A minibinder against a 5'-3' exonuclease domain-containing protein

The target was a 5'-3' exonuclease domain-containing protein, possibly one domain of a longer chain. Its site was an exposed pair of strands with neighbouring loops and helices, and the binder had 63 residues. All structures and changes in binding described here were computed, and none was measured.

Target sequence: MRTLLIDGDILVVSTLATHEVETDWGDDQWTLHCDVKAAKAAILAAIENMKTDLDADDAVITLSMGETFRHQLYAGYKAGRSRKPVGTGEVKRWLIEEHGAKLKPGIEADDTMGILATHPKLIKGEKIIVSQDKDMLTIPGKLYRGGEIIDVSPGEARYNWMMQTLTGDVTDGYPGLKGMGKVGAAKLLDKVGPDEDPWPAVVAAYEKAGLTEEDALLQARLARILHWTDYDFKTKEAKLWHP

Starting binder: MTAEELVEKVLEELRKIKPDGEVEILSEEGKTVALKYAGINVVIYVPSDEEAKAVVKALEKRQ

Predicted structure:
Amino acid sequence: MRTLLIDGDILVVSTLATHEVETDWGDDQWTLHCDVKAAKAAILAAIENMKTDLDADDAVITLSMGETFRHQLYAGYKAGRSRKPVGTGEVKRWLIEEHGAKLKPGIEADDTMGILATHPKLIKGEKIIVSQDKDMLTIPGKLYRGGEIIDVSPGEARYNWMMQTLTGDVTDGYPGLKGMGKVGAAKLLDKVGPDEDPWPAVVAAYEKAGLTEEDALLQARLARILHWTDYDFKTKEAKLWHP
Amino acid sequence: MTAEELVEKVLEELRKIKPDGEVEILSEEGKTVALKYAGINVVIYVPSDEEAKAVVKALEKRQ
């Protein structure tokens, strides 16, 4: 049994963007229109094609709506994001109501995929995350990205998470450690033994720059896509990571 | 353009897609008017709140 975990936010936005038409009428008068009926059909077809291409028995669509725990931690989180295509809200509601899409208030679609991918019992059989987003490399398990199924080990997932903690993410609007790029972060992390906890080395880099463990912790929490152990199923809230 | 002229041009373009669609006004918020036309979601942006109200009135006259 094989179940796909699909990033519904990207699927909705990318599909609607290709169906959106903008017209500039002059005099600061503009229209946007989108054939939402056609976009819905295209979304369903894309899901069926993914299932066929990957020989999957089922698919779970995950969605985000509203502010998340990251917005509460850091006001700059995703503050510079672009406008969503016309019809986004309608299509998301339709996916939830008519196609069983999963929305967990207060967390992102990525977090829901991380929870489902790492949970030992919620989904039986093989689970594959389907996403082009490199941030999915911080989740242990199977990821379909770039036309290939990638098997991310727990060690690789931790390395990638600590990399993002150091470098930050311009798209998501959290800075990491100023001046720390991928090359510098790799030099630091590659010195940590394979069974060694990288956190002290990450904190040391922040402290060398005149910052604190608390500064590093904020970045680590922003970068952390939730695993099932990071979610309290009784309260339906994220549990912030602590060393 | 005037609100009447803008609405007429917008509807002309939509009729090229679906000739006999009906207009359903969804919302007017500030400088924007949202509507649905035969399964097509449309947002009209104008430079003032007053013009948005005029767009709504023009849409209502053509229903």

In the starting model, the binder's third strand paired with the target through backbone hydrogen bonds, Asn41 to target Cys34, Val43 to Leu32 and Tyr45 to Trp30. The binder's Met1 and first helix gathered around target Trp25, while binder Lys36 formed a salt bridge with target Glu90. This design was the first reference, and each variant was built on and compared with the best design up to that point.

Predicted affinity for the variant combining leucine 6 to phenylalanine, valine 10 to phenylalanine and tyrosine 45 to serine went down. Both new rings on the first helix touched target Trp25 and Thr31, but binder Ile17 and Ile44 lost their target contacts. Ser45 kept its backbone bond while giving up the side-chain packing against target Trp30 and Leu32. Either crowding or the missing tyrosine ring could have been responsible.

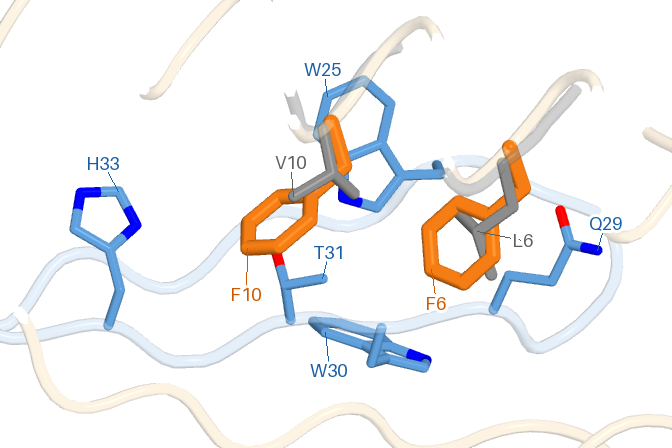
Leucine 6 and valine 10 to phenylalanine near target Trp25 and Thr31, with old side chains gray, new ones orange and target residues blue. Dashes in these pictures mark polar contacts in a single prediction; the text follows the consensus of the predictions, so the two can differ.

Replacing lysine 9 with arginine and valine 42 with serine was expected to leave binding about as it was. Arg9 lay against target Trp25 as the lysine had. On the third strand, Ser42 exchanged packing against target His33 for a hydrogen bond to it, perhaps offsetting the contacts lost by binder Val10 and Ile17.

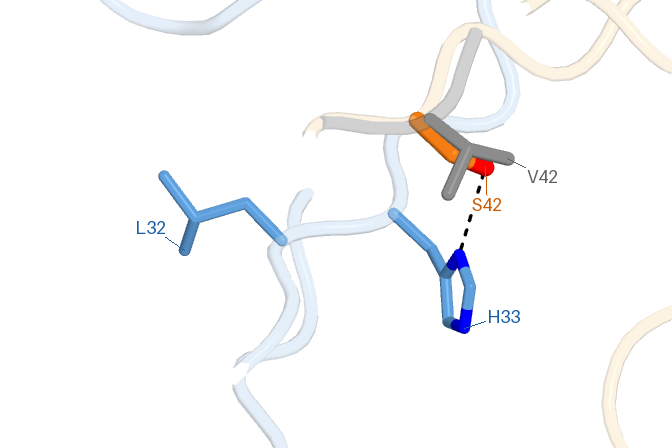
Valine 42 to serine, with target Leu32 and His33.

For valine 10 to tyrosine, lysine 36 to alanine and asparagine 41 to glutamine together, the predicted outcome was a loss. Tyr10 gained a hydrogen bond to target His33, but Ala36 could not form the salt bridge to target Glu90. Gln41 touched target Val86 while losing the bonds to Cys34 and Glu90, and binder Gly39 lost its backbone bond to target Val36. That end of the strand pairing seemed to have loosened.

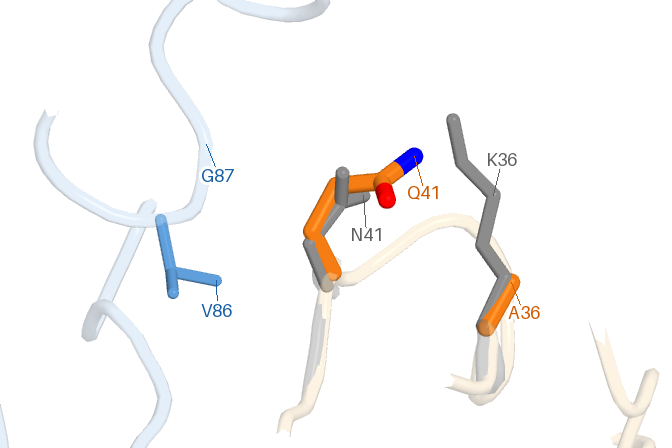
Asparagine 41 to glutamine and lysine 36 to alanine near target Val86 and Gly87, with the old binder laid onto the new pose.

With methionine 1 to serine, leucine 6 to glutamine and valine 42 to tryptophan, the complex was predicted to hold far less tightly than the reference. The binder could not be placed reliably, leaving no new contacts to read. Met1 and Leu6 had offered nonpolar surface to target Trp25, which polar replacements would probably supply poorly.

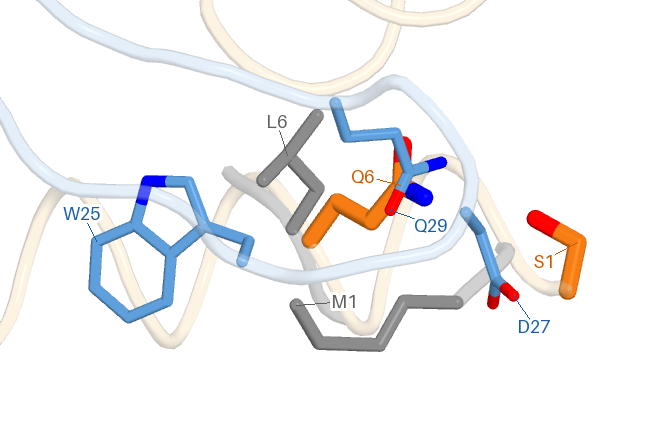
Leucine 6 to glutamine and methionine 1 to serine near target Trp25, Asp27 and Gln29, with the variant laid onto the earlier design's pose.

Predicted affinity for the variant carrying leucine 6 to tryptophan, asparagine 41 to valine and valine 42 to tyrosine fell sharply. Its position on the target was uncertain. Large rings may have been hard to fit where Leu6 had met target Trp25 and Val42 had met His33, and Val41 had no amide to offer target Glu90.

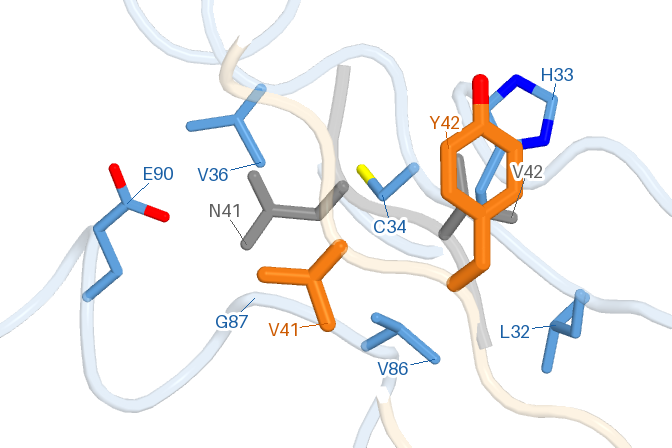
Asparagine 41 to valine and valine 42 to tyrosine, with target His33, Cys34, Val36 and Glu90.

Changing leucine 6 to proline and asparagine 41 to alanine was expected to weaken binding greatly, and no dependable arrangement emerged. Proline lacks the backbone hydrogen that a helix uses, so it may have distorted the segment facing target Trp25. Alanine also removed the side chain that had reached target Val36 and Glu90.

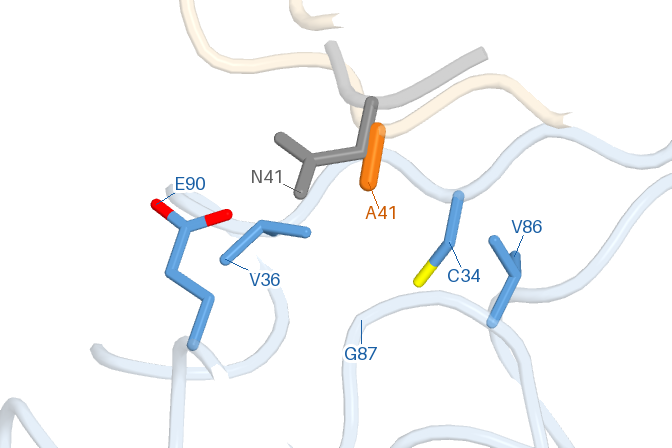
Asparagine 41 to alanine, with target Cys34, Val36 and Glu90.

The computed outcome of leucine 6 to asparagine, glycine 39 to alanine and proline 47 to aspartate was a large loss, again without a trustworthy model of the complex. Asparagine was probably a poor substitute beside target Trp25, and Asp47 would have brought negative charge to where the proline had touched target Asp28. The effect of alanine in the loop could not be separated from these.

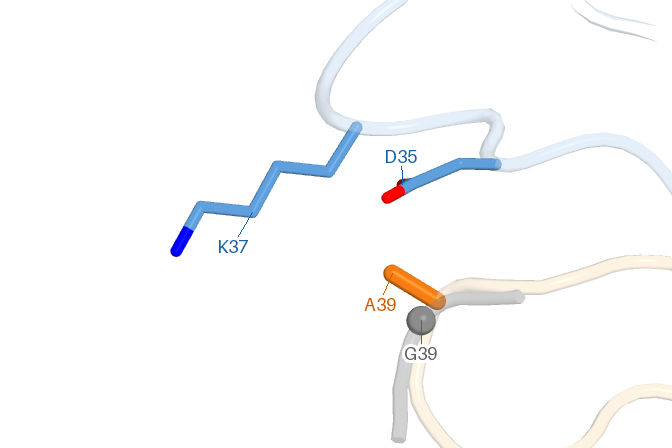
Glycine 39 to alanine, with target Asp35 and Lys37.

The variant with leucine 6 to tyrosine, valine 43 to tryptophan and tyrosine 45 to tryptophan was modelled to bind less tightly than the reference. Each ring added something: Tyr6 bonded to the backbone of target Trp30, Trp43 pressed against Leu32 and Trp45 reached Thr31. However, binder Met1 lost its bond to target Asp27, Gly39 its bond to Val36, and Ile17 its contact with His33. The extra bulk may have displaced the edges of the interface.

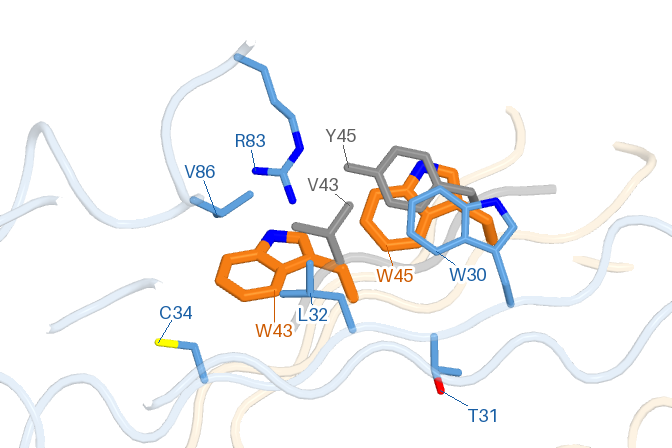
Tyrosine 45 and valine 43 to tryptophan, with target Trp30, Thr31, Leu32 and Val86.

Predicted affinity for the variant pairing lysine 9 to alanine with lysine 36 to arginine dropped. Ala9 still touched target Trp25. Arg36, on the second strand, missed target Glu90 and sat near the like charge of target Arg93, while binder Gly39 and Asn41 lost their backbone bonds. Repulsion in this pose may have helped open the strand pairing.

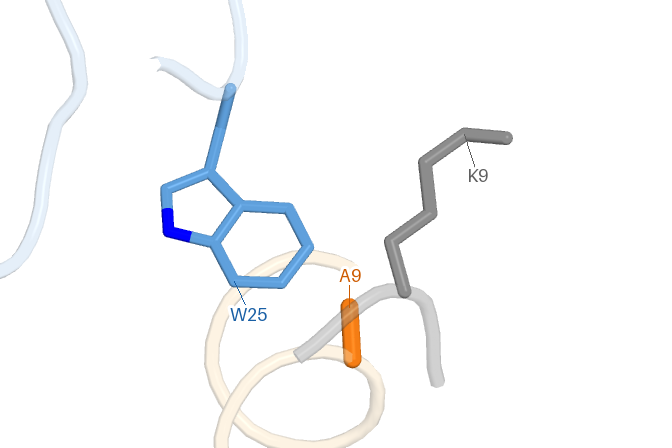
Lysine 9 to alanine, with target Trp25.

Replacing tyrosine 37 with tryptophan and glycine 39 with asparagine was expected to improve binding. Neither aromatic residue at binder position 37 made consistent contact with the target. Asn39 kept the loop's backbone bond to target Val36, added a hydrogen bond to Asp35 and rested against Lys37. That made it the likelier contributor, though the tryptophan could have acted indirectly. This variant became the reference, carrying both replacements forward.

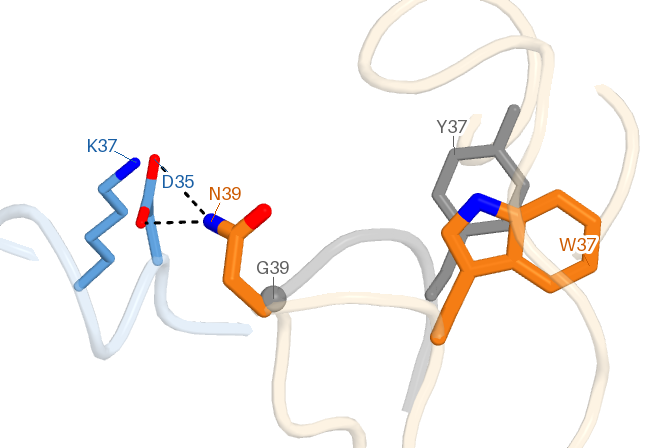
Glycine 39 to asparagine and tyrosine 37 to tryptophan, with target Asp35 and Lys37.

For lysine 9 to arginine, asparagine 41 to leucine and tyrosine 45 to phenylalanine, the predicted outcome was essentially no change. Arg9 stayed against target Trp25, and Phe45 preserved the contacts with Trp30 and Leu32. Leu41 kept the backbone bond to target Cys34 but traded Val36 and Glu90 for nonpolar contact with Val86, apparently an even exchange.

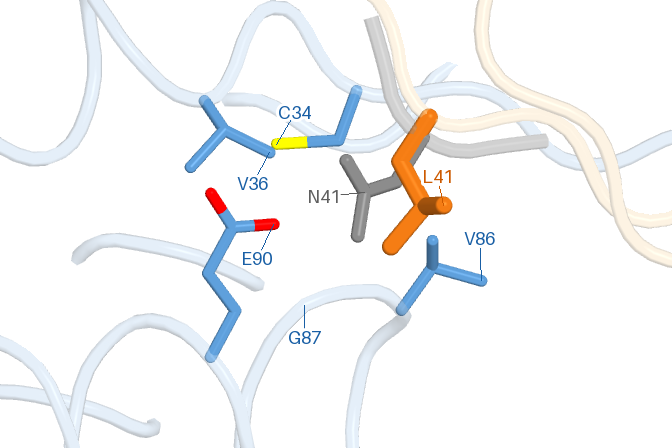
Asparagine 41 to leucine, with target Cys34, Val36, Val86 and Glu90.

With only asparagine 41 to leucine and tyrosine 45 to phenylalanine, the complex was predicted to hold about as tightly as the reference. Both residues made the same contacts as in the preceding variant. The comparison suggested that lysine and arginine were interchangeable at binder position 9, each providing a long side chain beside target Trp25.

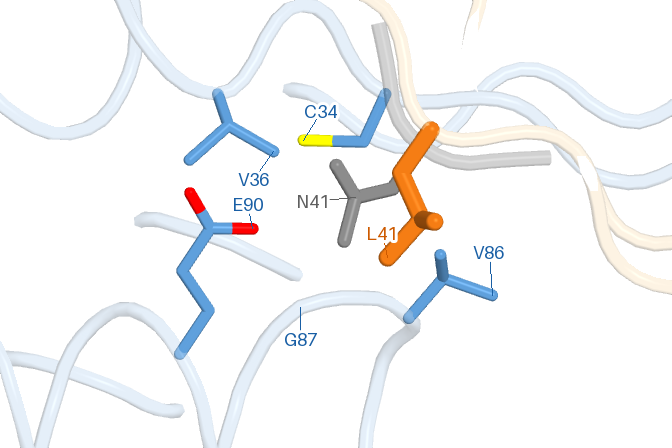
Asparagine 41 to leucine, shown among target Cys34, Val86 and Gly87.

Predicted affinity for the variant with valine 43 to threonine and tyrosine 45 to phenylalanine stayed about the same. Thr43, similar to valine in shape but more polar, retained the backbone bond to target Leu32 and lost contact with Val86. Phe45 again covered target Trp30 and Leu32, suggesting that the tyrosine hydroxyl was dispensable.

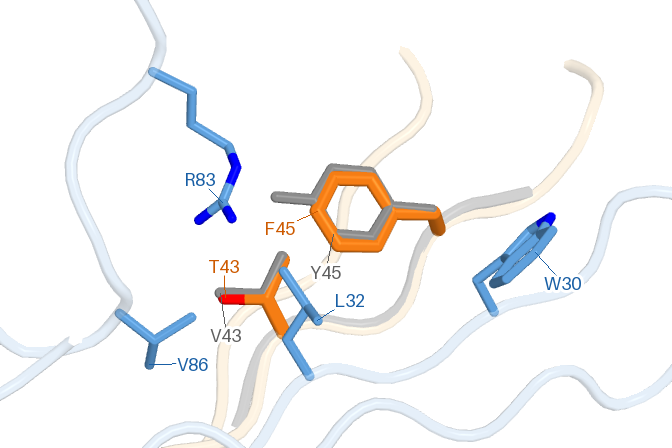
Tyrosine 45 to phenylalanine and valine 43 to threonine, with target Trp30, Leu32 and Val86.

Combining lysine 36 to arginine, isoleucine 40 to phenylalanine and asparagine 41 to leucine was expected to strengthen binding. In the reference, Ile40 had touched only target His33, whereas the broader Phe40 spanned His33, Cys34 and Asp35. Leu41 met target Val86, and this time Arg36 formed the salt bridge to Glu90. Since leucine had brought no gain in earlier variants and arginine preserved an existing pairing, the phenylalanine was a plausible source, but it was never tested alone. All three replacements passed into the new reference.

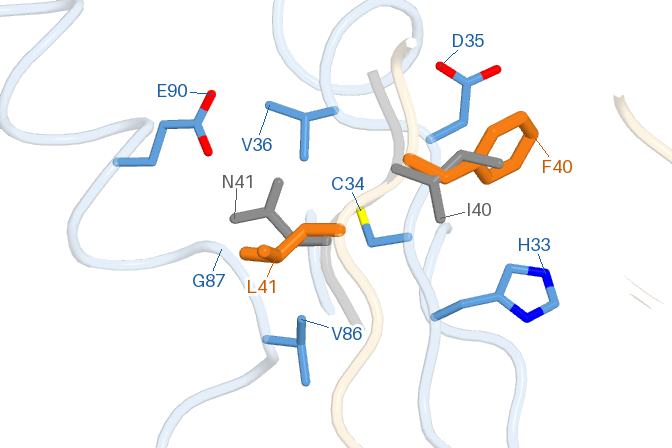
Asparagine 41 to leucine and isoleucine 40 to phenylalanine, with target His33, Cys34, Asp35 and Val86.

The computed outcome of asparagine 39 to threonine, proline 47 to isoleucine and glutamate 51 to tyrosine was little change. Thr39 reproduced the asparagine's contacts, including the bond to target Asp35. Ile47 gained packing and a backbone bond with target Gln29, while Tyr51, in the second helix, leaned on Gln29 in place of hydrogen bonding to it. Binder Glu13 reached target Thr23, but Met1 lost its backbone bonds and Leu6 left Gln29, so gains and losses seemed to cancel.

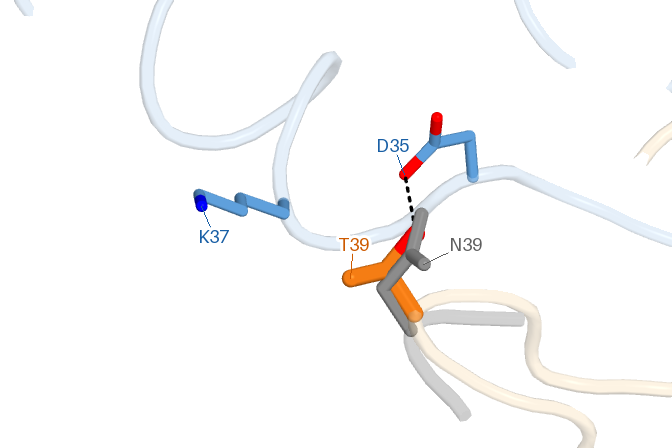
Asparagine 39 to threonine, with target Asp35 and Lys37.

With methionine 1 to alanine and arginine 36 to phenylalanine, the complex was modelled as weaker than the reference. Ala1 retained the backbone bonds to target Asp27 and Gln29 but no longer reached Trp25. The uncharged Phe36 only grazed target Val36 and Glu90. Either the lost packing or the lost salt bridge could have mattered.

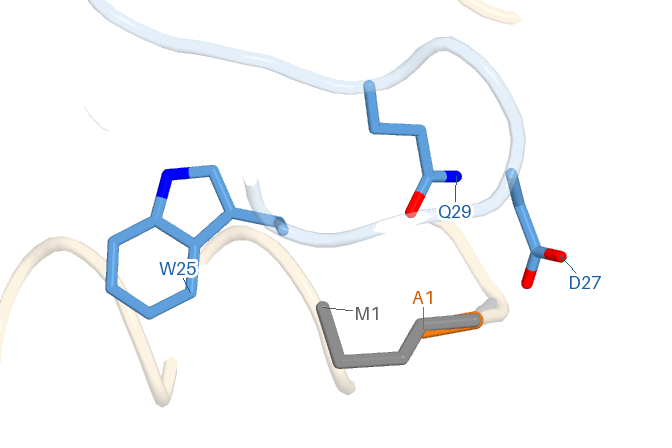
Methionine 1 to alanine, with target Trp25, Asp27 and Gln29.

Predicted affinity for the variant with valine 10 to tyrosine, valine 42 to isoleucine and valine 43 to tryptophan held roughly level. Tyr10 and Ile42 kept the valines' partners, and Trp43 extended from target Val86 to Pro85. Meanwhile binder Glu13 lost target Trp25, Ile17 lost His33, and Asn39 lost its bond to Asp35. The larger side chains appeared mainly to redistribute contact.

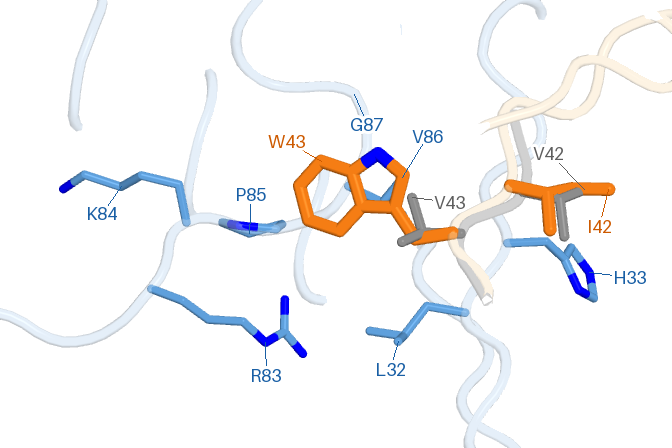
Valine 43 to tryptophan and valine 42 to isoleucine, with target His33, Pro85 and Val86.

Changing leucine 6 to methionine and arginine 36 to tyrosine was expected to weaken binding. Met6 kept target Trp25 and Gln29 and also reached Trp30. Tyr36 hydrogen bonded to target Glu90, but a neutral hydroxyl was probably a poor exchange for a salt bridge, although a cost from the methionine could not be excluded.

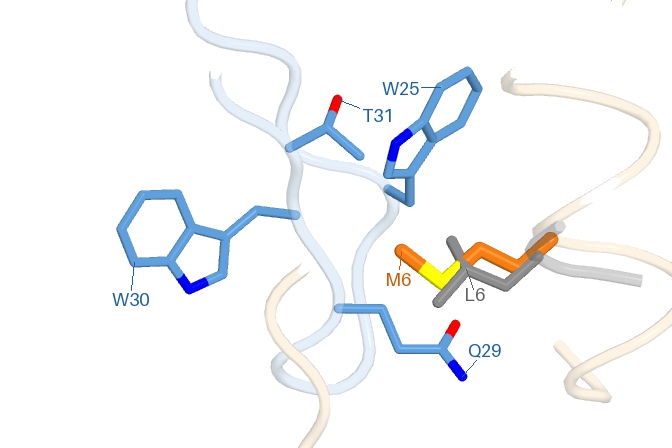
Leucine 6 to methionine, with target Trp25, Gln29 and Trp30.

The best design overall carried lysine 36 to arginine, tyrosine 37 to tryptophan, glycine 39 to asparagine, isoleucine 40 to phenylalanine and asparagine 41 to leucine. It was predicted to bind far better than the start, with a confidently modelled interface.

Final binder: MTAEELVEKVLEELRKIKPDGEVEILSEEGKTVALRWANFLVVIYVPSDEEAKAVVKALEKRQ

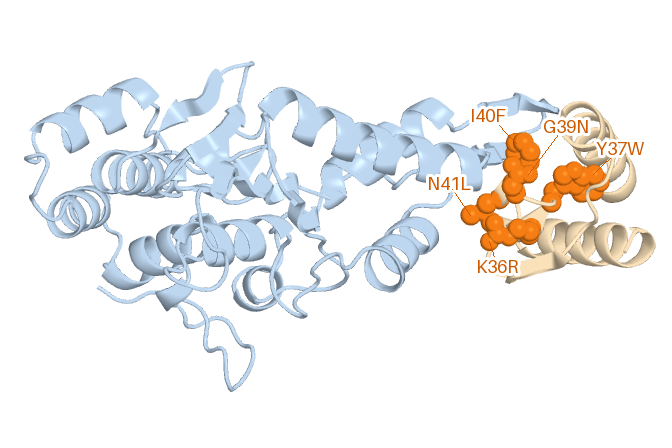
The whole final complex, with the target pale blue, the binder pale orange and side chains that differ from the start as orange spheres.

The predictions favored a binder whose positions 41, 43 and 45 paired by their backbones with target Cys34, Leu32 and Trp30, with an aromatic side chain at 45 and leucine or asparagine at 41. They favored asparagine or threonine at 39 to meet target Asp35, phenylalanine at 40 across target His33 to Asp35, and a positive residue at 36, provided it reached target Glu90 and stayed clear of Arg93. Positions 9, 10, 42 and 43 tolerated some variety.

Around target Trp25, the predictions favored keeping binder Met1 and Leu6. Every variant that altered Leu6 fared worse, although each carried other replacements too. The changes to avoid appeared to be polar residues or proline at 6, neutral residues at 36, and added bulk that gained local contacts at the expense of the strand pairing.